Substitutions in a nanobody against a fungal MoaF-like protein

The target was the MoaF-like domain-containing protein from Conidiobolus coronatus: MKYFLTILFATIFGLSTTVSARLTTNPLIGKTLKFSYPKEGYEYISKYLNETHLEWKILKTPDNQPVRTGTEAYTFRKIAKNIYFISWSEANGTDVIHIIDMNESKIFAHITFKDEQNPDGRRKKLNREGFVIDQT

The starting nanobody, numbered sequentially along its chain, was: EVQLVESGGGLVQAGGSLRLSCVASGITIAGLALAWYRQPPGNERDWVATIFKRNIFYADSVKGRFTVSRDNAKNTLYLQMNSLEPEDTATYYCWDEINGIWGQGTLVTVSS

Computed backbone of the complex, before any changes:
Amino acid sequence: MKYFLTILFATIFGLSTTVSARLTTNPLIGKTLKFSYPKEGYEYISKYLNETHLEWKILKTPDNQPVRTGTEAYTFRKIAKNIYFISWSEANGTDVIHIIDMNESKIFAHITFKDEQNPDGRRKKLNREGFVIDQT
Amino acid sequence: EVQLVESGGGLVQAGGSLRLSCVASGITIAGLALAWYRQPPGNERDWVATIFKRNIFYADSVKGRFTVSRDNAKNTLYLQMNSLEPEDTATYYCWDEINGIWGQGTLVTVSS
């Protein structure tokens, strides 16, 4: 990994920042990715707004449930060339991990949530496989 | 105008094989997310298989018997259907997920 010079400086009566770009910190920022899970019949879009927040919107459910959207604080990690780990926790107690492989246009999702029938026990989990379309 | 035209349907005995084709015009199939659906007589349309780049997905009911593929040079999506069962009797449609376009369908009848 290469570091470019990060220059932070304040100008008169203002703060002006010149940021030395690291080679590929989070290349998903500014992208809109559509995720399709054909086996489960789900489609949704994620927009990676900045280093800290993404917005998601459900486009399709298997039984035409209402469209939902959310904004989440996410963690990003590049785990290999064009392969990214994204995770977040939702206010309703749902936790989400995405592995996005842009080389193969593939997504793996691991989702956990409270088991209402056994709230002190193991969490329920879902694993989904799908593909990703860059709609930017 | 983008069009999808299915062919290759027909009458086949149980245990037999058929190969369906879906020829696209007005668009290059490379880069599309393409799927097969089927509608059994008197029933709703069911998902069968999807292909996007090297990602391939099958409904559990057809996995191991059906194979989806594409030939970009012929601009054609295929469904190879082996070990056919009477329950596979349906009109088969191809679907372009990117543009939201259905083909007109091809009828497959599997006799006992």

All structures and binding effects described here were predicted by computation, and none was measured.

The first step was N to Y at position 55, in the binder's CDR2. N55 had hydrogen-bonded to the target backbone at E104 and S105 and rested against the target's F131. The modelled interaction got much weaker, and the starting design remained the running best. The variant could not be placed reliably on the target, so contacts could not explain the result, though tyrosine may have been too bulky.

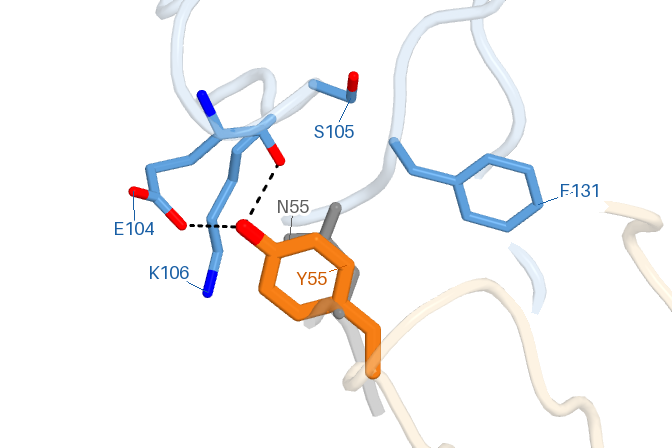
N to Y at position 55 near the target's E104, S105, K106 and F131, with the old side chain in gray, the new one in orange and target residues in blue. Dashes in these pictures mark polar contacts in a single prediction; the text follows the consensus of the predictions, so the two can differ.

The next step tried F to V at position 52, also in CDR2, where the ring had lain against the target's S105, F131 and I133. Predicted affinity was about the same, and the substitution was not kept. V52 reached only F131. Contacts loosened elsewhere too, but the binder's K53 gained hydrogen bonds to the target backbone at M102 and N103, which may have compensated.

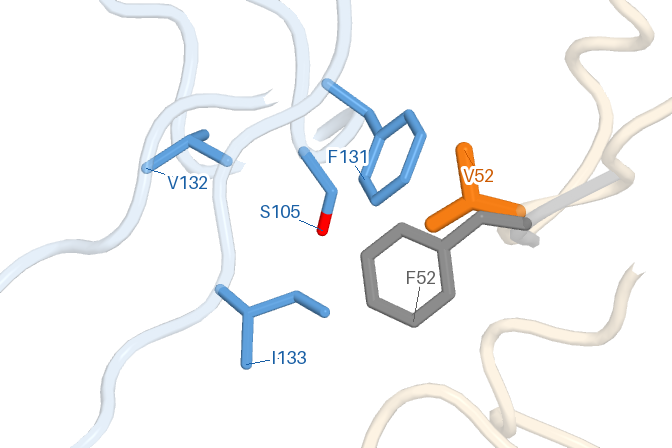
F to V at position 52, with the target's S105, F131, V132 and I133.

Then came N to L at position 55, again replacing the asparagine that bonded to the target's E104 and S105 backbone. This variant outperformed the start in silico and became the running best. L55 gave up those hydrogen bonds and settled against the target's K106 and F131. A medium-sized hydrophobic side chain probably suited the aromatic ring and the lysine's carbon stem better than an amide did.

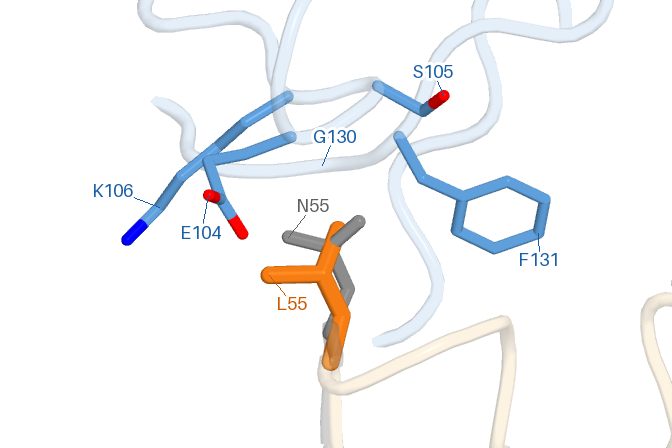
N to L at position 55, with the target's E104, S105, K106, G130 and F131.

On that background, the following step made F to Y at position 52, where phenylalanine had touched the target's S105, F131 and I133. The modelled interface improved, and Y52 was carried forward. Tyrosine stayed against F131 and I133, lost S105 and showed no new hydrogen bond, so the contacts did not account for the gain.

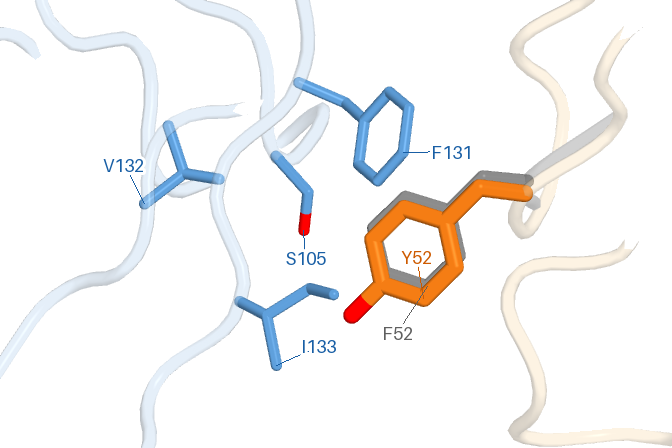
F to Y at position 52, beside the target's S105, F131, V132 and I133.

The next step paired Y to F at position 52 with E to D at position 97, in CDR3. Y52 had touched the target's F131 and I133. E97 had formed a salt bridge with the target's K34, hydrogen-bonded to S36 and leaned on F131, while sitting near the like-charged E43. Predicted affinity was lower, and neither substitution was kept. F52 held the same partners. D97 retained the salt bridge and the unfavorable neighbor but lost S36 and F131. Its shorter reach may have mattered, though the two effects could not be separated.

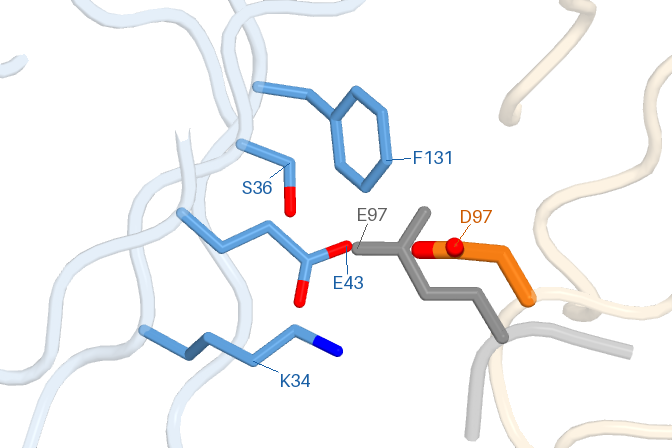
E to D at position 97, with the target's K34, S36, E43 and F131.

F to G at position 57 then removed a CDR2 ring that had covered the target's P38, G130 and F131. The variant underperformed the running best in silico and was dropped. Glycine only grazed F131, and surrounding contacts shifted, with the binder's framework residue Y37 losing a hydrogen bond to the target's K60. The ring had probably filled space and helped seat the nanobody.

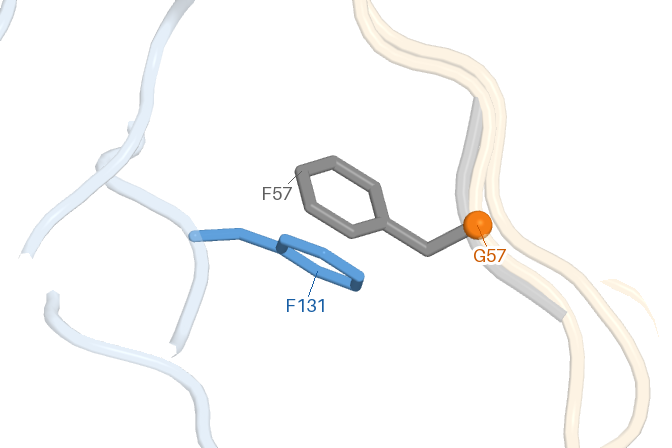
F to G at position 57 near the target's F131, with the old binder superimposed on the new pose.

Another step combined K to R at position 53 with R to Y at position 54, both in CDR2. K53 had hydrogen-bonded to and rested against the target's S105, and R54 had formed a salt bridge with its E104. The pair was predicted to be severely damaging and was discarded. R53 kept only the hydrogen bond, while Y54 found no lasting partner. Losing the charge pair was a plausible cause, but either substitution could have contributed.

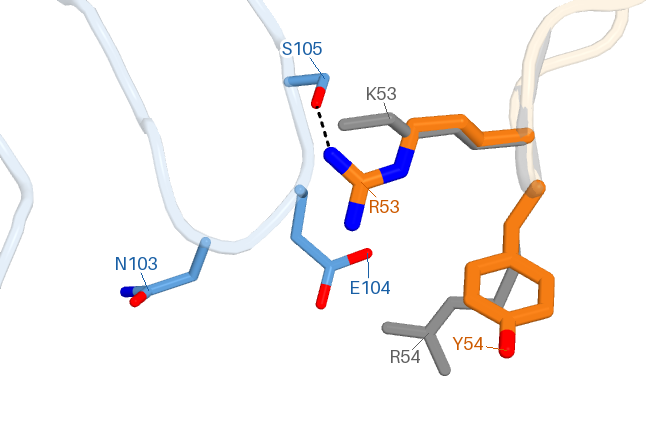
K to R at position 53 and R to Y at position 54, with the target's N103, E104 and S105.

Y to L at position 52 came next, together with E to Q at position 97. Y52 had lain on the target's F131 and I133, and E97 had engaged K34, S36 and F131, close to E43. The modelled interface deteriorated sharply, leaving the running best unchanged. L52 touched S105 and F131, Q97 kept just the S36 hydrogen bond, and the binder's Y37 again lost the target's K60. Neutralizing the glutamate removed a repulsion, but apparently nothing made up for the contacts the pair gave away.

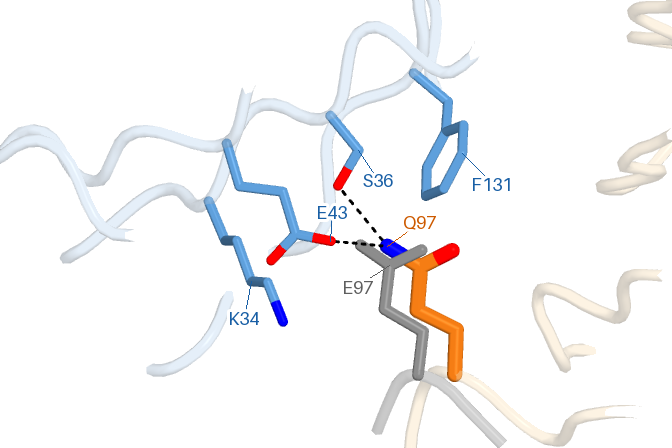
E to Q at position 97, with the target's K34, S36, E43 and F131.

The following step made two CDR3 substitutions, E to Y at position 97 and I to V at position 98. E97 still had its contacts with the target's K34, S36 and F131 and its proximity to E43, while I98 had rested on I133. The modelled interaction got stronger, and both entered the running best. Y97 made a backbone hydrogen bond with K34 and lay against S36 and F131, whereas V98 only brushed I133. Tyrosine may have relieved the repulsion from E43 while covering the strand surface, but neither substitution was tested alone.

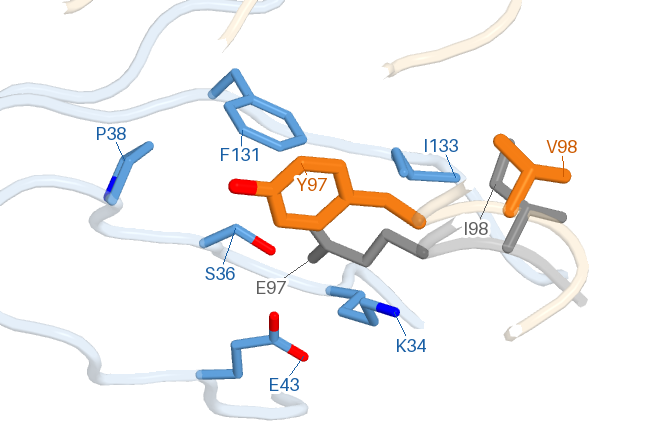
E to Y at position 97 and I to V at position 98, with the target's K34, S36, P38, E43, F131 and I133.

F to L at position 57 was then combined with Y to W at position 97. By now F57 lay on the target's P38, E129 and G130, while Y97 touched K34, S36 and F131. Predicted affinity was far lower, and both were rejected. The binding geometry was too uncertain to interpret, leaving open whether the smaller leucine, the larger tryptophan or both were responsible.

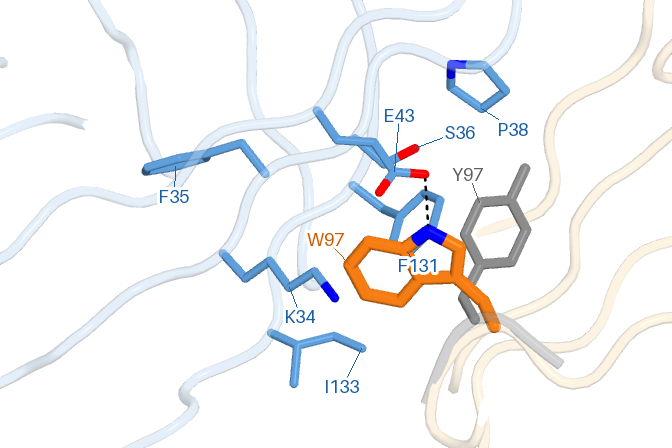
Y to W at position 97, with the target's K34, F35, S36, P38, E43, F131 and I133.

The next step joined Y to I at position 52 with F to E at position 57. Y52 had contacted the target's S105, F131 and I133, and F57 its P38, E129 and G130. The variant underperformed by a wide margin in silico and was set aside. I52 kept the same partners. E57 gained a salt bridge with K106 and touched F131, but left the patch the ring had covered, and several surrounding contacts disappeared. The new charge pair seemed unable to offset the combined disruption.

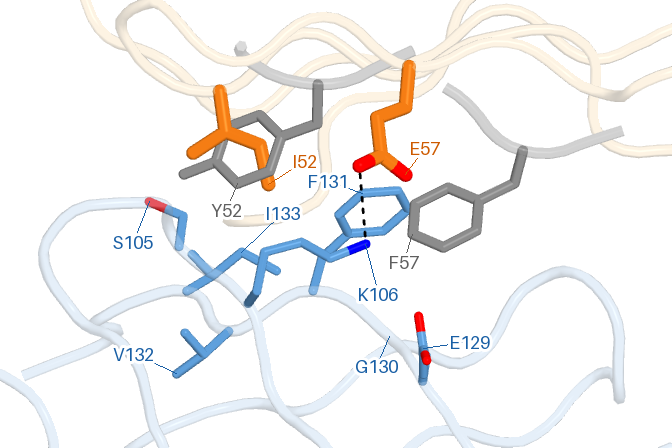
Y to I at position 52 and F to E at position 57, with the target's S105, K106, E129, G130, F131, V132 and I133.

F to N at position 57 followed on its own, replacing the same ring over the target's P38, E129 and G130. The modelled interaction got much weaker, so F57 stayed. Asparagine made no persistent contact, the binder's T50 came away from P38, and its Y37 lost the target's K60. Together with the glycine result, this suggested that the patch needed a broad nonpolar side chain.

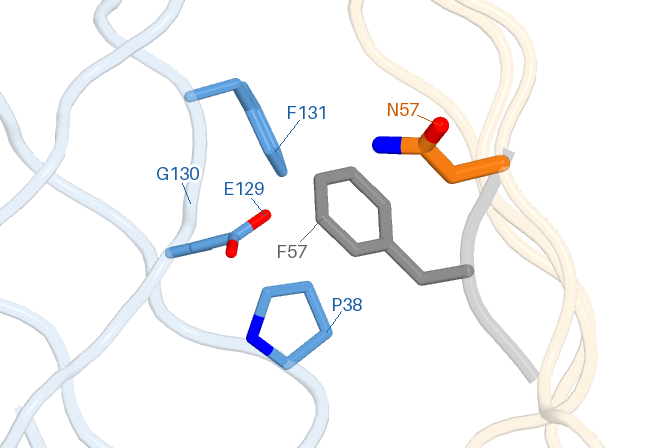
F to N at position 57, with the target's P38, E129, G130 and F131.

A further step made Y to F at position 52 alone, where tyrosine had touched the target's S105, F131 and I133. The substitution was predicted to be tolerated, with no clear change, and the running best kept Y52. Phenylalanine made the same contacts. Tyrosine's earlier advantage therefore appeared to depend on the surrounding sequence, and its hydroxyl had no evident role.

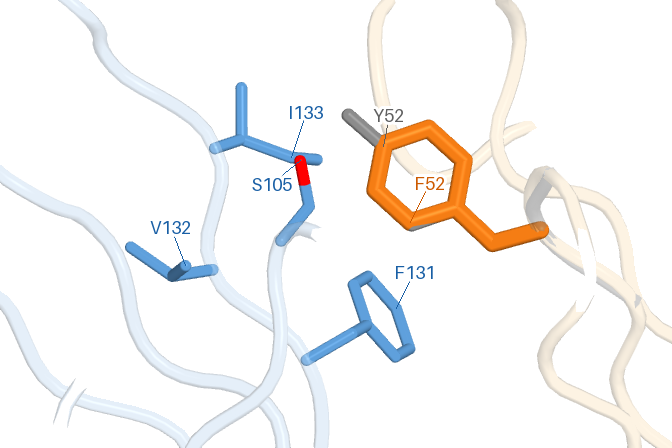
Y to F at position 52, with the target's S105, F131, V132 and I133.

R to Y at position 54 was then tried by itself. In this background the arginine made only glancing contact with the target's E104. The modelled interface deteriorated, and R54 was retained. Y54 again had no lasting partner, although the binder's F57 and Y97 picked up contacts with the target's F131 and E43, respectively. A positive charge near E104 may have helped even without a close salt bridge.

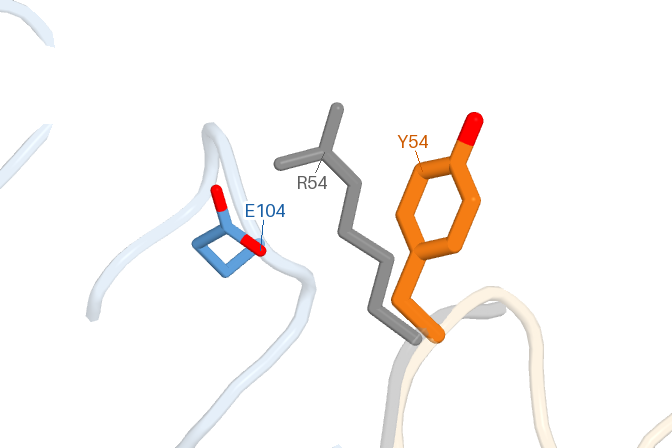
R to Y at position 54, with the target's E104.

Next, Y to F at position 52 was paired with Y to S at position 97. Y52 had rested on the target's S105, F131 and I133, and Y97 had engaged K34, S36 and F131. This combination was predicted to be strongly damaging and was not kept. F52 lost S105, while S97 held no stable contact at all. Since F52 alone had been neutral in this background, serine was the likely cause, probably being too small to cover the surface beneath the tyrosine.

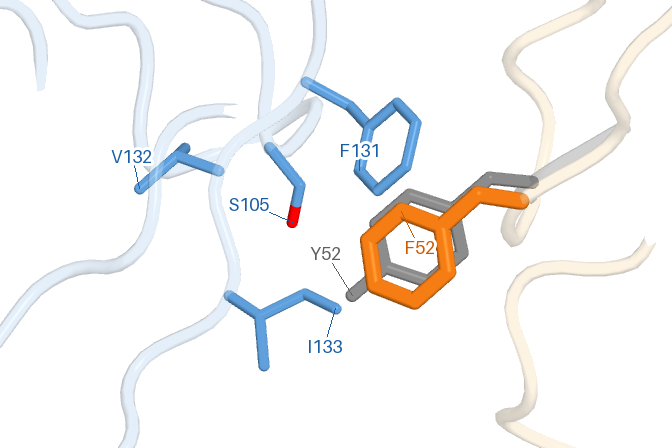
Y to F at position 52, beside the target's S105, F131, V132 and I133.

Another step tested L to M at position 55, where leucine had sat against the target's K106 and F131. Predicted affinity was essentially unchanged, and L55 stayed. Methionine reached the same partners, though the binder's Y52 slipped off the target's I133. The site appeared to accept either medium-sized hydrophobic side chain.

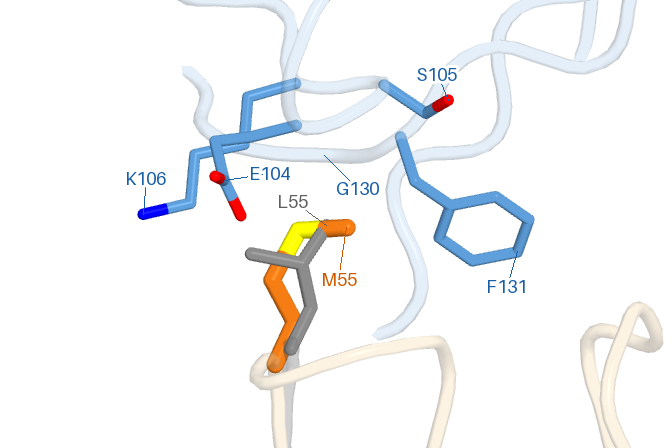
L to M at position 55, with the target's E104, S105, K106, G130 and F131.

The overall best design carried Y52, L55, Y97 and V98. It far outperformed the start in silico, and its interface was predicted with confidence. Its sequence was: EVQLVESGGGLVQAGGSLRLSCVASGITIAGLALAWYRQPPGNERDWVATIYKRLIFYADSVKGRFTVSRDNAKNTLYLQMNSLEPEDTATYYCWDYVNGIWGQGTLVTVSS

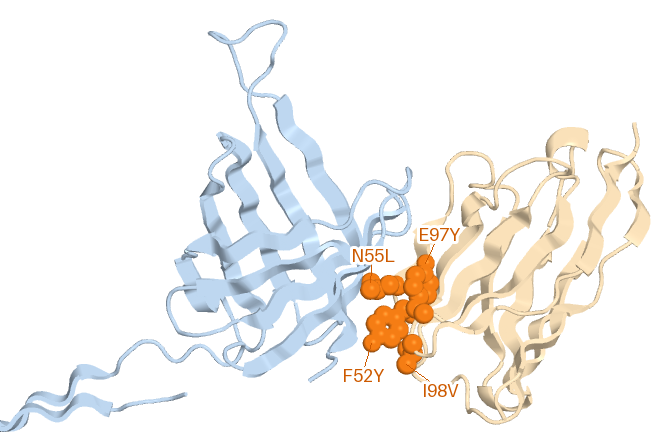
The whole final complex, with the target in pale blue, the binder in pale orange and side chains that differ from the start as orange spheres.

Overall, the predictions favored surrounding the target's F131, an exposed strand residue, with nonpolar surface from the binder's A33, T50, Y52, L55 and Y97. Position 55 did best with leucine or methionine against the target's K106 and F131. Position 57 favored phenylalanine over P38, E129 and G130. Position 97 did best with tyrosine beside K34 and S36, introduced together with V98. Position 52 was more forgiving, with tyrosine matching or beating phenylalanine.

At the edges, the predictions favored keeping the binder's R54 near the target's E104, and the best design retained K53 against S105. The binder's framework also took part, although it was never varied: W47 lay against the target's P38 and K39, Y37 hydrogen-bonded to K60, and D60 paired with K39, despite the binder's like-charged K63 nearby. The changes to avoid, by these predictions, were tyrosine at position 54 or 55, small or polar replacements for the ring at 57, and a side chain as small as serine at 97.